Engineer: A phenylalanine sits among aliphatic and charged side chains in a mostly helical site on our target, a DUF4385 domain-containing protein.

The target sequence is: MKEFDYDLDYKTLDFTDAETRSLYRIGRGEQGVLLVRPYTNDICAHWRFKTPEIAVKSANKIFAMYLDYRDSEDFIGMDMCRKFLEMGFTRSRRYANHKTGKKYDEEGNVRPQDPDHMTNRYAQSAKIFKQVRDIVAKNDTYKKMRKEWRSHE

The starting minibinder is: MEDLRNGKKYLFFLVENGKPYFLVFDAETGKLLEALTAEGQYRGTDPKLPEDVEAAIEKARRENPELFKNR

Structure prediction before any mutation:
Amino acid sequence: MKEFDYDLDYKTLDFTDAETRSLYRIGRGEQGVLLVRPYTNDICAHWRFKTPEIAVKSANKIFAMYLDYRDSEDFIGMDMCRKFLEMGFTRSRRYANHKTGKKYDEEGNVRPQDPDHMTNRYAQSAKIFKQVRDIVAKNDTYKKMRKEWRSHE
Amino acid sequence: MEDLRNGKKYLFFLVENGKPYFLVFDAETGKLLEALTAEGQYRGTDPKLPEDVEAAIEKARRENPELFKNR
């Protein structure tokens, strides 16, 4: 398995170009989620997590985009949707644990988790993104195309 | 609910008993095209759908009668 390639000059790359597409590496988790134009910009426009109601709308729109990319056989778009759903989960968990978003105090120590870290609005948003990410990651078409992509990385 | 870009399909998202369902319907006929869950992907033409998927479909139809008015 190859890691995401942070050494490329992503500012000059357009991953809809046939010659550029082969440079895409899946990586791990949400690696590179903010670097892959135009997918990053197109998907990030719909990525929000501050309340459960917002997270539902965001995850639903990103899933609709996933299905459009799947119909077009655009694996990079499909995988970028997965990465934004993953980031929706991890970012929501960060705020669920510490509602200010600040994990460390001024002395560099990890703050205790908020008492309601399992049930607050950010925890609810995290659950939504995780559920939708799991549907994408377990979709048969995604798994087949991911395996094929990995074989040529 | 999302109207997929070509206007021929509707995407319904719902959560039932803690489980999410994405249901894709043909906008013209109202027939289920696809159901996606974390446990599997099911076609509307599959001979048997899981009971929870069928319940989710019925809920989507019941709650959106304007989209399925010629049932």
């Amino acid at each position: 398995m190859k890691e995401f390639d942070y050494d490329l000059d992503y500012k000059t790359l357009d991953f809809t170009d046939a010659e550029t597409r082969s440079l895409y590496r899946i990586g791990r988790g949400e690696q590179g989620v903010l670097l892959v134009r135009p997918y990053t910009n197109d998907i990030c426009a719909h990525w929000r997590f501050k309340t459960p109601e917002i997270a539902v709308k965001s995850a639903n729109k990103i899933f609709a985009m996933y299905l459009d990319y799947r119909d077009s056989e655009d694996f990079i778009g499909m995988d970028m949707c997965r990465k934004f759903l993953e980031m929706g989960f991890t970012r929501s968990r960060r705020y669920a644990n510490h509602k200010t978003g600040k994990k460390y105090d001024e002395e560099g120590n990890v703050r205790p988790q908020d008492p309601d870290h399992m049930t607050n609005r950010y925890a609810q948003s995290a659950k939504i993104f995780k559920q939708v990410r799991d549907i994408v990651a377990k979709n048969d078409t995604y798994k087949k195309m991911r395996k094929e992509w990995r074989s040529h990385e | 609910m999302e109207d997929l870009r070509n206007g021929k399909k509707y995407l319904f998202f719902l959560v039932e008993n803690g489980k999410p369902y994405f249901l894709v319907f043909d906008a013209e006929t109202g027939k289920l095209l696809e159901a996606l869950t974390a446990e599997g992907q099911y076609r509307g033409t599959d001979p048997k759908l899981p009971e929870d998927v069928e319940a989710a479909i019925e809920k989507a139809r019941r709650e959106n009668p304007e989209l399925f008015k010629n049932r």

How do they meet?

Analyst: Every structure and binding effect discussed here is computed, not measured. The binder lays its strands across the helices, with its L11, F13, F22 and L36 covering a hydrophobic patch formed by target F63, A64, V132 and I135. Binder R5, K9 and E34 form salt bridges with target D68, D71 and R70, respectively.

Engineer: Each variant makes an edit to the incumbent, the best binder so far. What does A38F do in its loop?

Analyst: It is predicted to impair binding. The alanine only grazes target D134, I135 and K138, whereas the phenylalanine rests against D134 and I135. A bulky nonpolar ring may be a poor neighbor for the aspartate, which prefers water or polar partners.

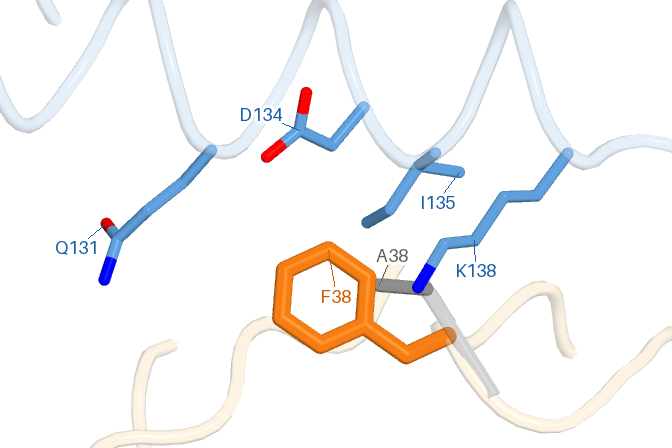
Binder edit A38F near target Q131, D134, I135 and K138, with the old side chain gray, the new one orange and target residues blue. The close-ups each come from a single predicted structure, whose polar contacts are dashed; the text counts only contacts that most of the models share.

Engineer: What about F22E, on the third strand?

Analyst: That variant is predicted to bind far worse. The phenylalanine lies against target F63, V132 and I135, and glutamate keeps F63 and I135 but loses V132. The likely cost is giving up a broad nonpolar surface while burying a charge among groups that cannot compensate for it.

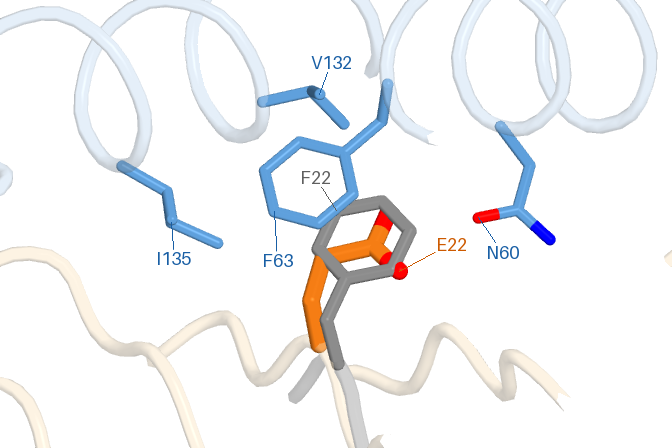
Binder edit F22E among target N60, F63, V132 and I135.

Engineer: And L4A, on the first strand?

Analyst: The edit is predicted to destabilize the complex. Leucine reaches target A64, while alanine makes no lasting contact, and binder E2 also comes away from target N60. The longer side chain may help seat this strand.

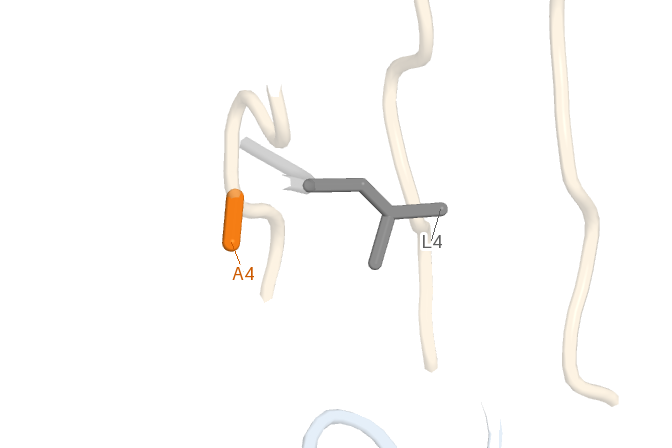
Binder edit L4A, with the old binder laid onto the new pose and no target residue close enough to draw.

Engineer: How does K9H fare on the second strand?

Analyst: It is predicted to be tolerated, with binding about the same, so the incumbent stays. Lysine's salt bridge to target D71 disappears, and histidine finds no regular partner. That bridge seems to contribute little, as is common when water competes for the charges.

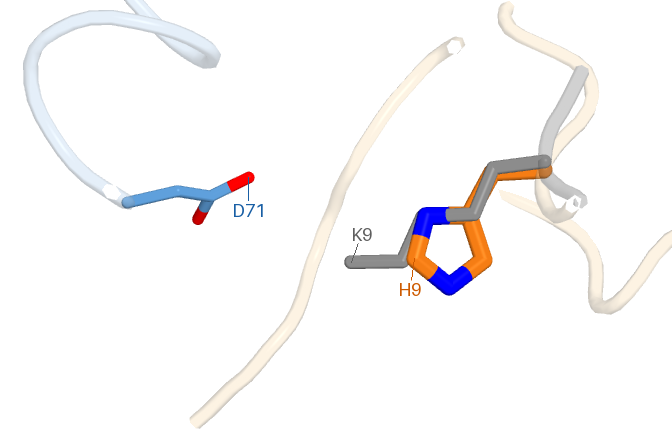
Binder edit K9H beside target D71.

Engineer: What happens with L36A, on the fourth strand?

Analyst: This is predicted to be damaging. Leucine leans on target F63, while alanine only brushes target I135. New hydrogen bonds from binder A38 and Q41 to target K138 and D140 accompany the edit, but bring no net benefit.

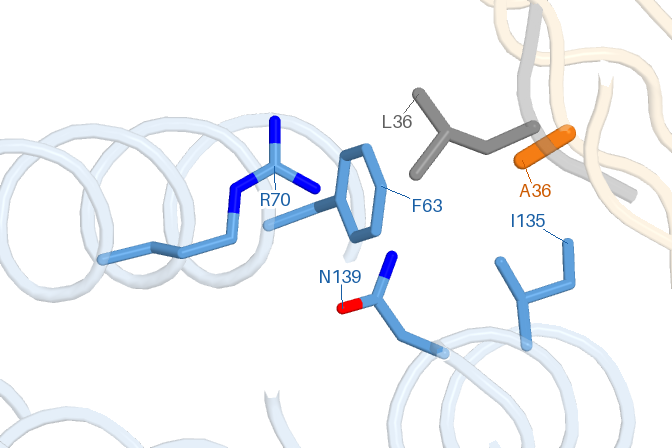
Binder edit L36A with target F63, R70, I135 and N139.

Engineer: What does F22W give?

Analyst: Tryptophan is predicted to bind worse. It keeps the phenylalanine's contacts with target F63, V132 and I135 and adds a hydrogen bond to target N60. However, binder F13 loses target V132, and binder E2 loses target N60, which suggests that the larger ring crowds its neighbors.

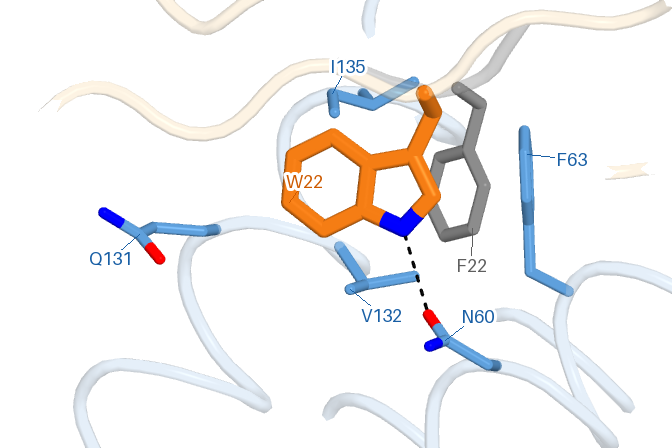
Binder edit F22W among target N60, F63, Q131, V132 and I135.

Engineer: And L11M, on the second strand?

Analyst: It is predicted to impair binding. Methionine touches target F63 and A64, as leucine does, and reaches N60 too, so its contacts do not explain the loss. Possibly the more flexible chain costs more to hold still.

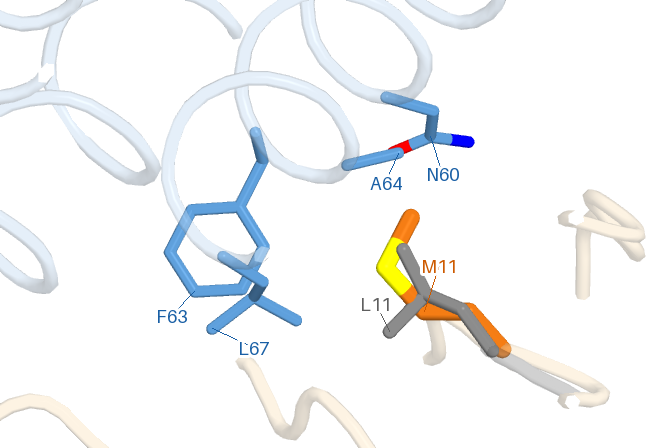
Binder edit L11M near target N60, F63, A64 and L67.

Engineer: How does L36G compare with the incumbent?

Analyst: Binding is predicted to be essentially unchanged, and the edit is not kept. Glycine gives up target F63 and only skims I135, while binder A38 gains target Q131 and K138, and binder P20 trades target I135 for V132. Those adjustments may compensate. Since glycine and alanine both lose target F63, that loss alone cannot explain the alanine result.

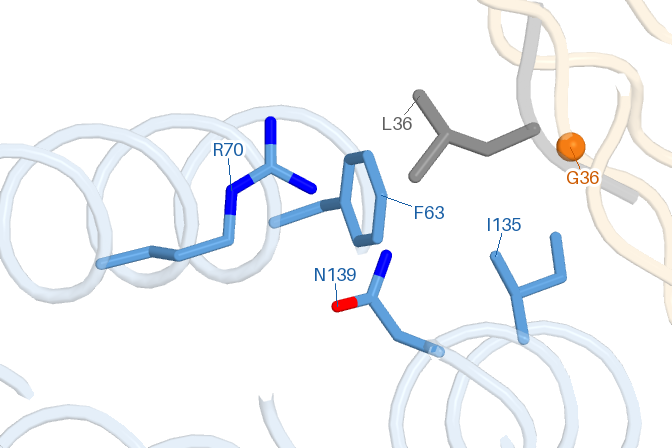
Binder edit L36G with target F63, R70, I135 and N139.

Engineer: What about the loop edit G18D?

Analyst: It is predicted to improve binding greatly, and this variant becomes the incumbent. Glycine offers a backbone hydrogen bond to target Q131, whereas aspartate forms a salt bridge with target K127. Binder R5 also gains a bridge to target D71. Pairing with the lysine plausibly anchors the loop at the edge of the hydrophobic patch.

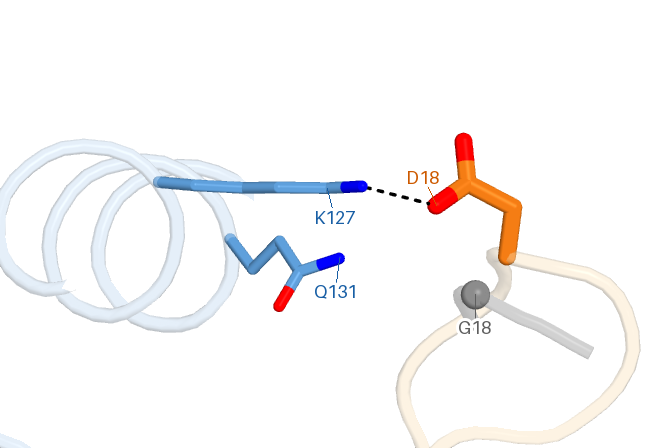
Binder edit G18D beside target K127 and Q131.

Engineer: With that aspartate in place, what does F22E do?

Analyst: It is predicted to be severely damaging here too. The ring spans target N60, F63, V132 and I135, of which glutamate retains only F63 and I135. The loop's salt bridge apparently cannot offset a charge in the nonpolar center.

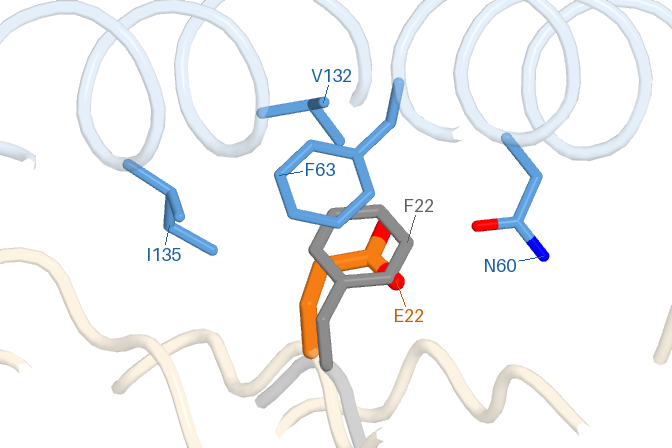
Binder edit F22E with target N60, F63, V132 and I135.

Engineer: And L4N?

Analyst: The variant is predicted to bind worse. Leucine's contact with target A64 gives way to a glancing touch on target N60, and binder R5 loses its bridge to target D71. Together with the alanine result, this suggests the position needs nonpolar bulk.

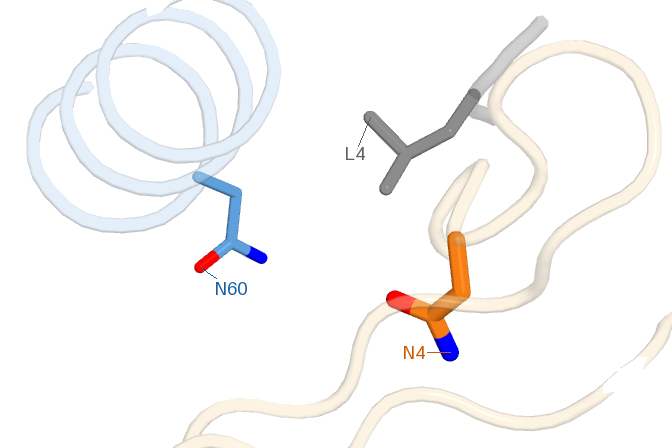
Binder edit L4N near target N60, with the old binder superposed on the new pose.

Engineer: What comes of V15I, on the second strand?

Analyst: The edit is predicted to be advantageous, and it joins G18D in the incumbent. Valine grazes target Q131, and isoleucine just reaches target I128. Elsewhere, binder L4 and L11 gain contact with target L67, and binder R5 gains a backbone hydrogen bond with target D68. With so little direct contact, the benefit may come from how the sheet settles.

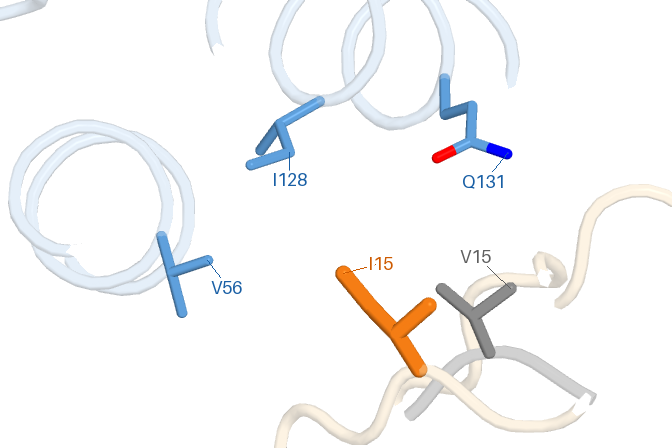
Binder edit V15I near target V56, I128 and Q131.

Engineer: How does F22E fare in this incumbent?

Analyst: It is predicted to destabilize the complex greatly. Glutamate holds none of the ring's contacts with target N60, F63, V132 and I135, and the binder shifts position. The bridge from binder K9 to target D71 goes too, consistent with the ring helping to position the whole sheet.

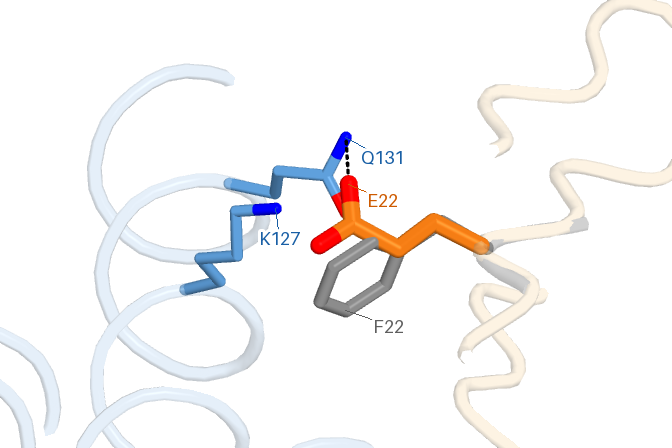
Binder edit F22E with target K127 and Q131, the old binder overlaid on the new pose.

Engineer: What about F22L?

Analyst: Leucine is predicted to bind far worse. It keeps target F63 and I135 but loses N60 and V132, and binder E2 rearranges its contacts. Hydrophobicity alone therefore seems insufficient. Given the tryptophan result, the patch appears to suit phenylalanine's particular size and flat shape.

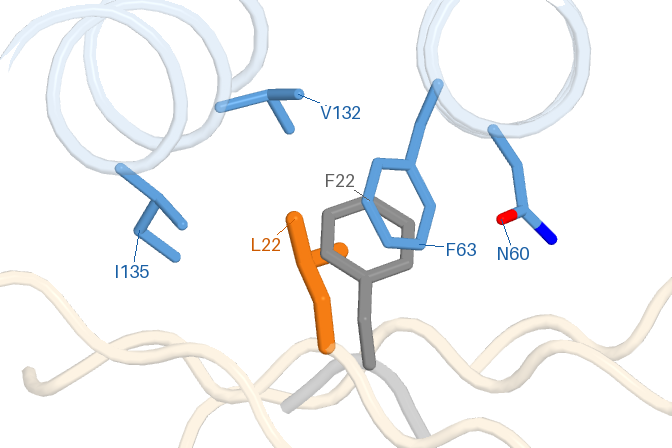
Binder edit F22L among target N60, F63, V132 and I135.

Engineer: And L36D?

Analyst: That is predicted to impair binding. Aspartate keeps leucine's contact with target F63 and adds a hydrogen bond to target N139, but the binder's first strand loses contacts with target K61, A64 and L67. A charge beside the aromatic ring may be costly, though no simple size rule covers this position.

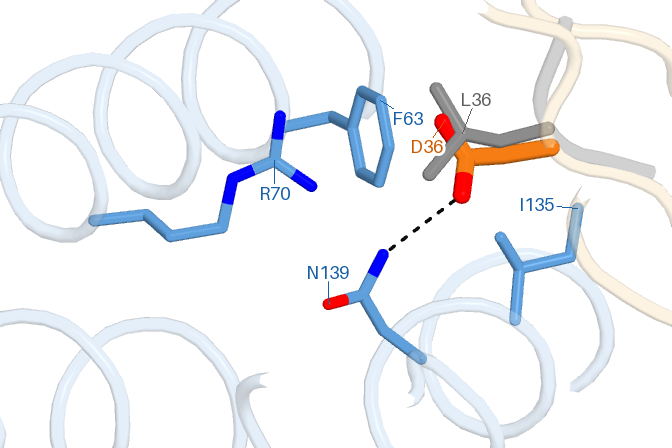
Binder edit L36D with target F63, R70, I135 and N139.

Engineer: What does D3V do on the first strand?

Analyst: It is predicted to stabilize the complex and is carried into the incumbent. Aspartate has no consistent target partner, and valine only brushes target N60. Next door, binder E2 leaves target K61 and A64 for V56 and K57, forming a salt bridge with K57, while binder L4 loses target L67. Valine favors strand conformations, so it may act indirectly by repositioning its neighbor.

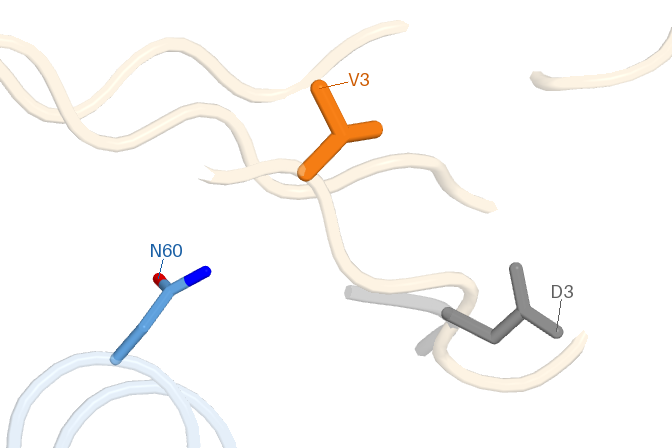
Binder edit D3V near target N60, with the old binder laid onto the new pose.

Engineer: How about E34K, on the fourth strand?

Analyst: The edit is predicted to be highly damaging. Glutamate pairs with target R70, but the lysine variant has no reliable modelled placement, so its contacts cannot be described. Turning attraction to the arginine into repulsion is a reasonable explanation.

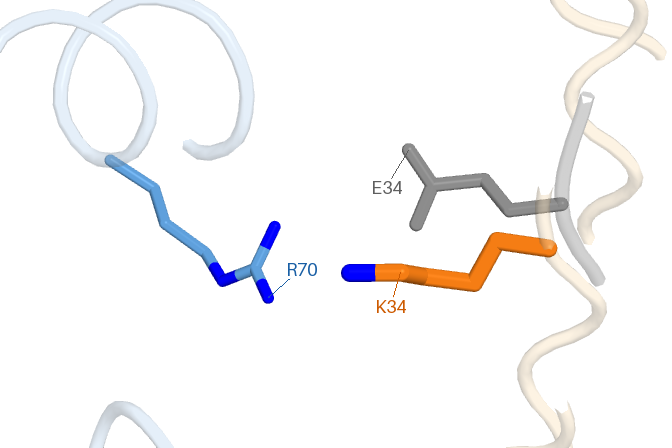
Binder edit E34K with target R70.

Engineer: And L11D?

Analyst: It is predicted to impair binding sharply. Leucine fits against target N60, F63 and A64, whereas aspartate scarcely reaches target L67. Binder E2 also loses its bridge to target K57. A short, charged side chain probably leaves this largely nonpolar surface poorly covered.

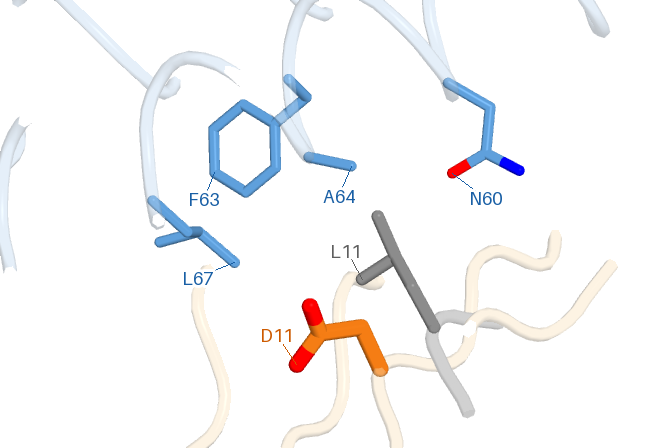
Binder edit L11D near target N60, F63, A64 and L67.

Engineer: Which design comes out best overall?

Analyst: The incumbent carrying G18D, V15I and D3V. It is predicted to bind far better than the starting binder, and its interface is modelled with confidence.

Its sequence is: MEVLRNGKKYLFFLIENDKPYFLVFDAETGKLLEALTAEGQYRGTDPKLPEDVEAAIEKARRENPELFKNR

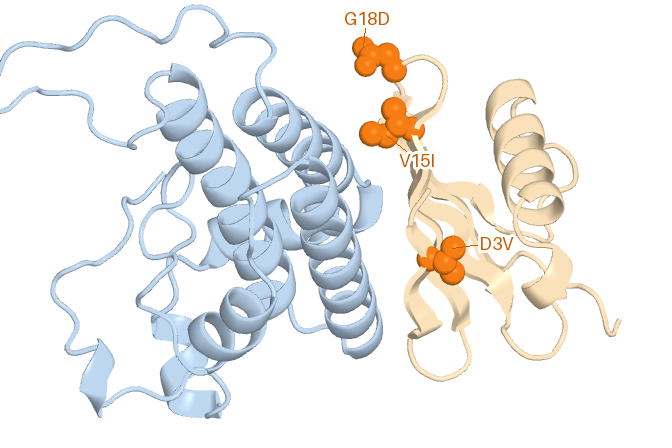
The whole final complex, with the target pale blue, the binder pale orange and the side chains that differ from the start as orange spheres.

Engineer: So what does this target want from a binder?

Analyst: The predictions favor a closely fitted hydrophobic center. That means phenylalanine at binder position 22 against target F63, V132 and I135, leucine at position 11 against target F63 and A64, and leucine at position 4 to seat the first strand.

Around the center, they favor acidic side chains facing basic ones, with binder D18 at target K127 and binder E34 at target R70. Binder K9's salt bridge appears dispensable. Binder V3 and I15 are preferred despite hardly touching the target, probably through effects on other residues.

They argue against a charge at binder position 11 or 22, methionine at 11, leucine or tryptophan at 22, a small or polar residue at 4, lysine at 34 and phenylalanine at 38. Position 36 is less clear, accepting leucine or glycine while disfavoring alanine and aspartate. Extra contacts alone do not ensure better predicted binding, so the shape and charge of each side chain need to suit the surface it meets.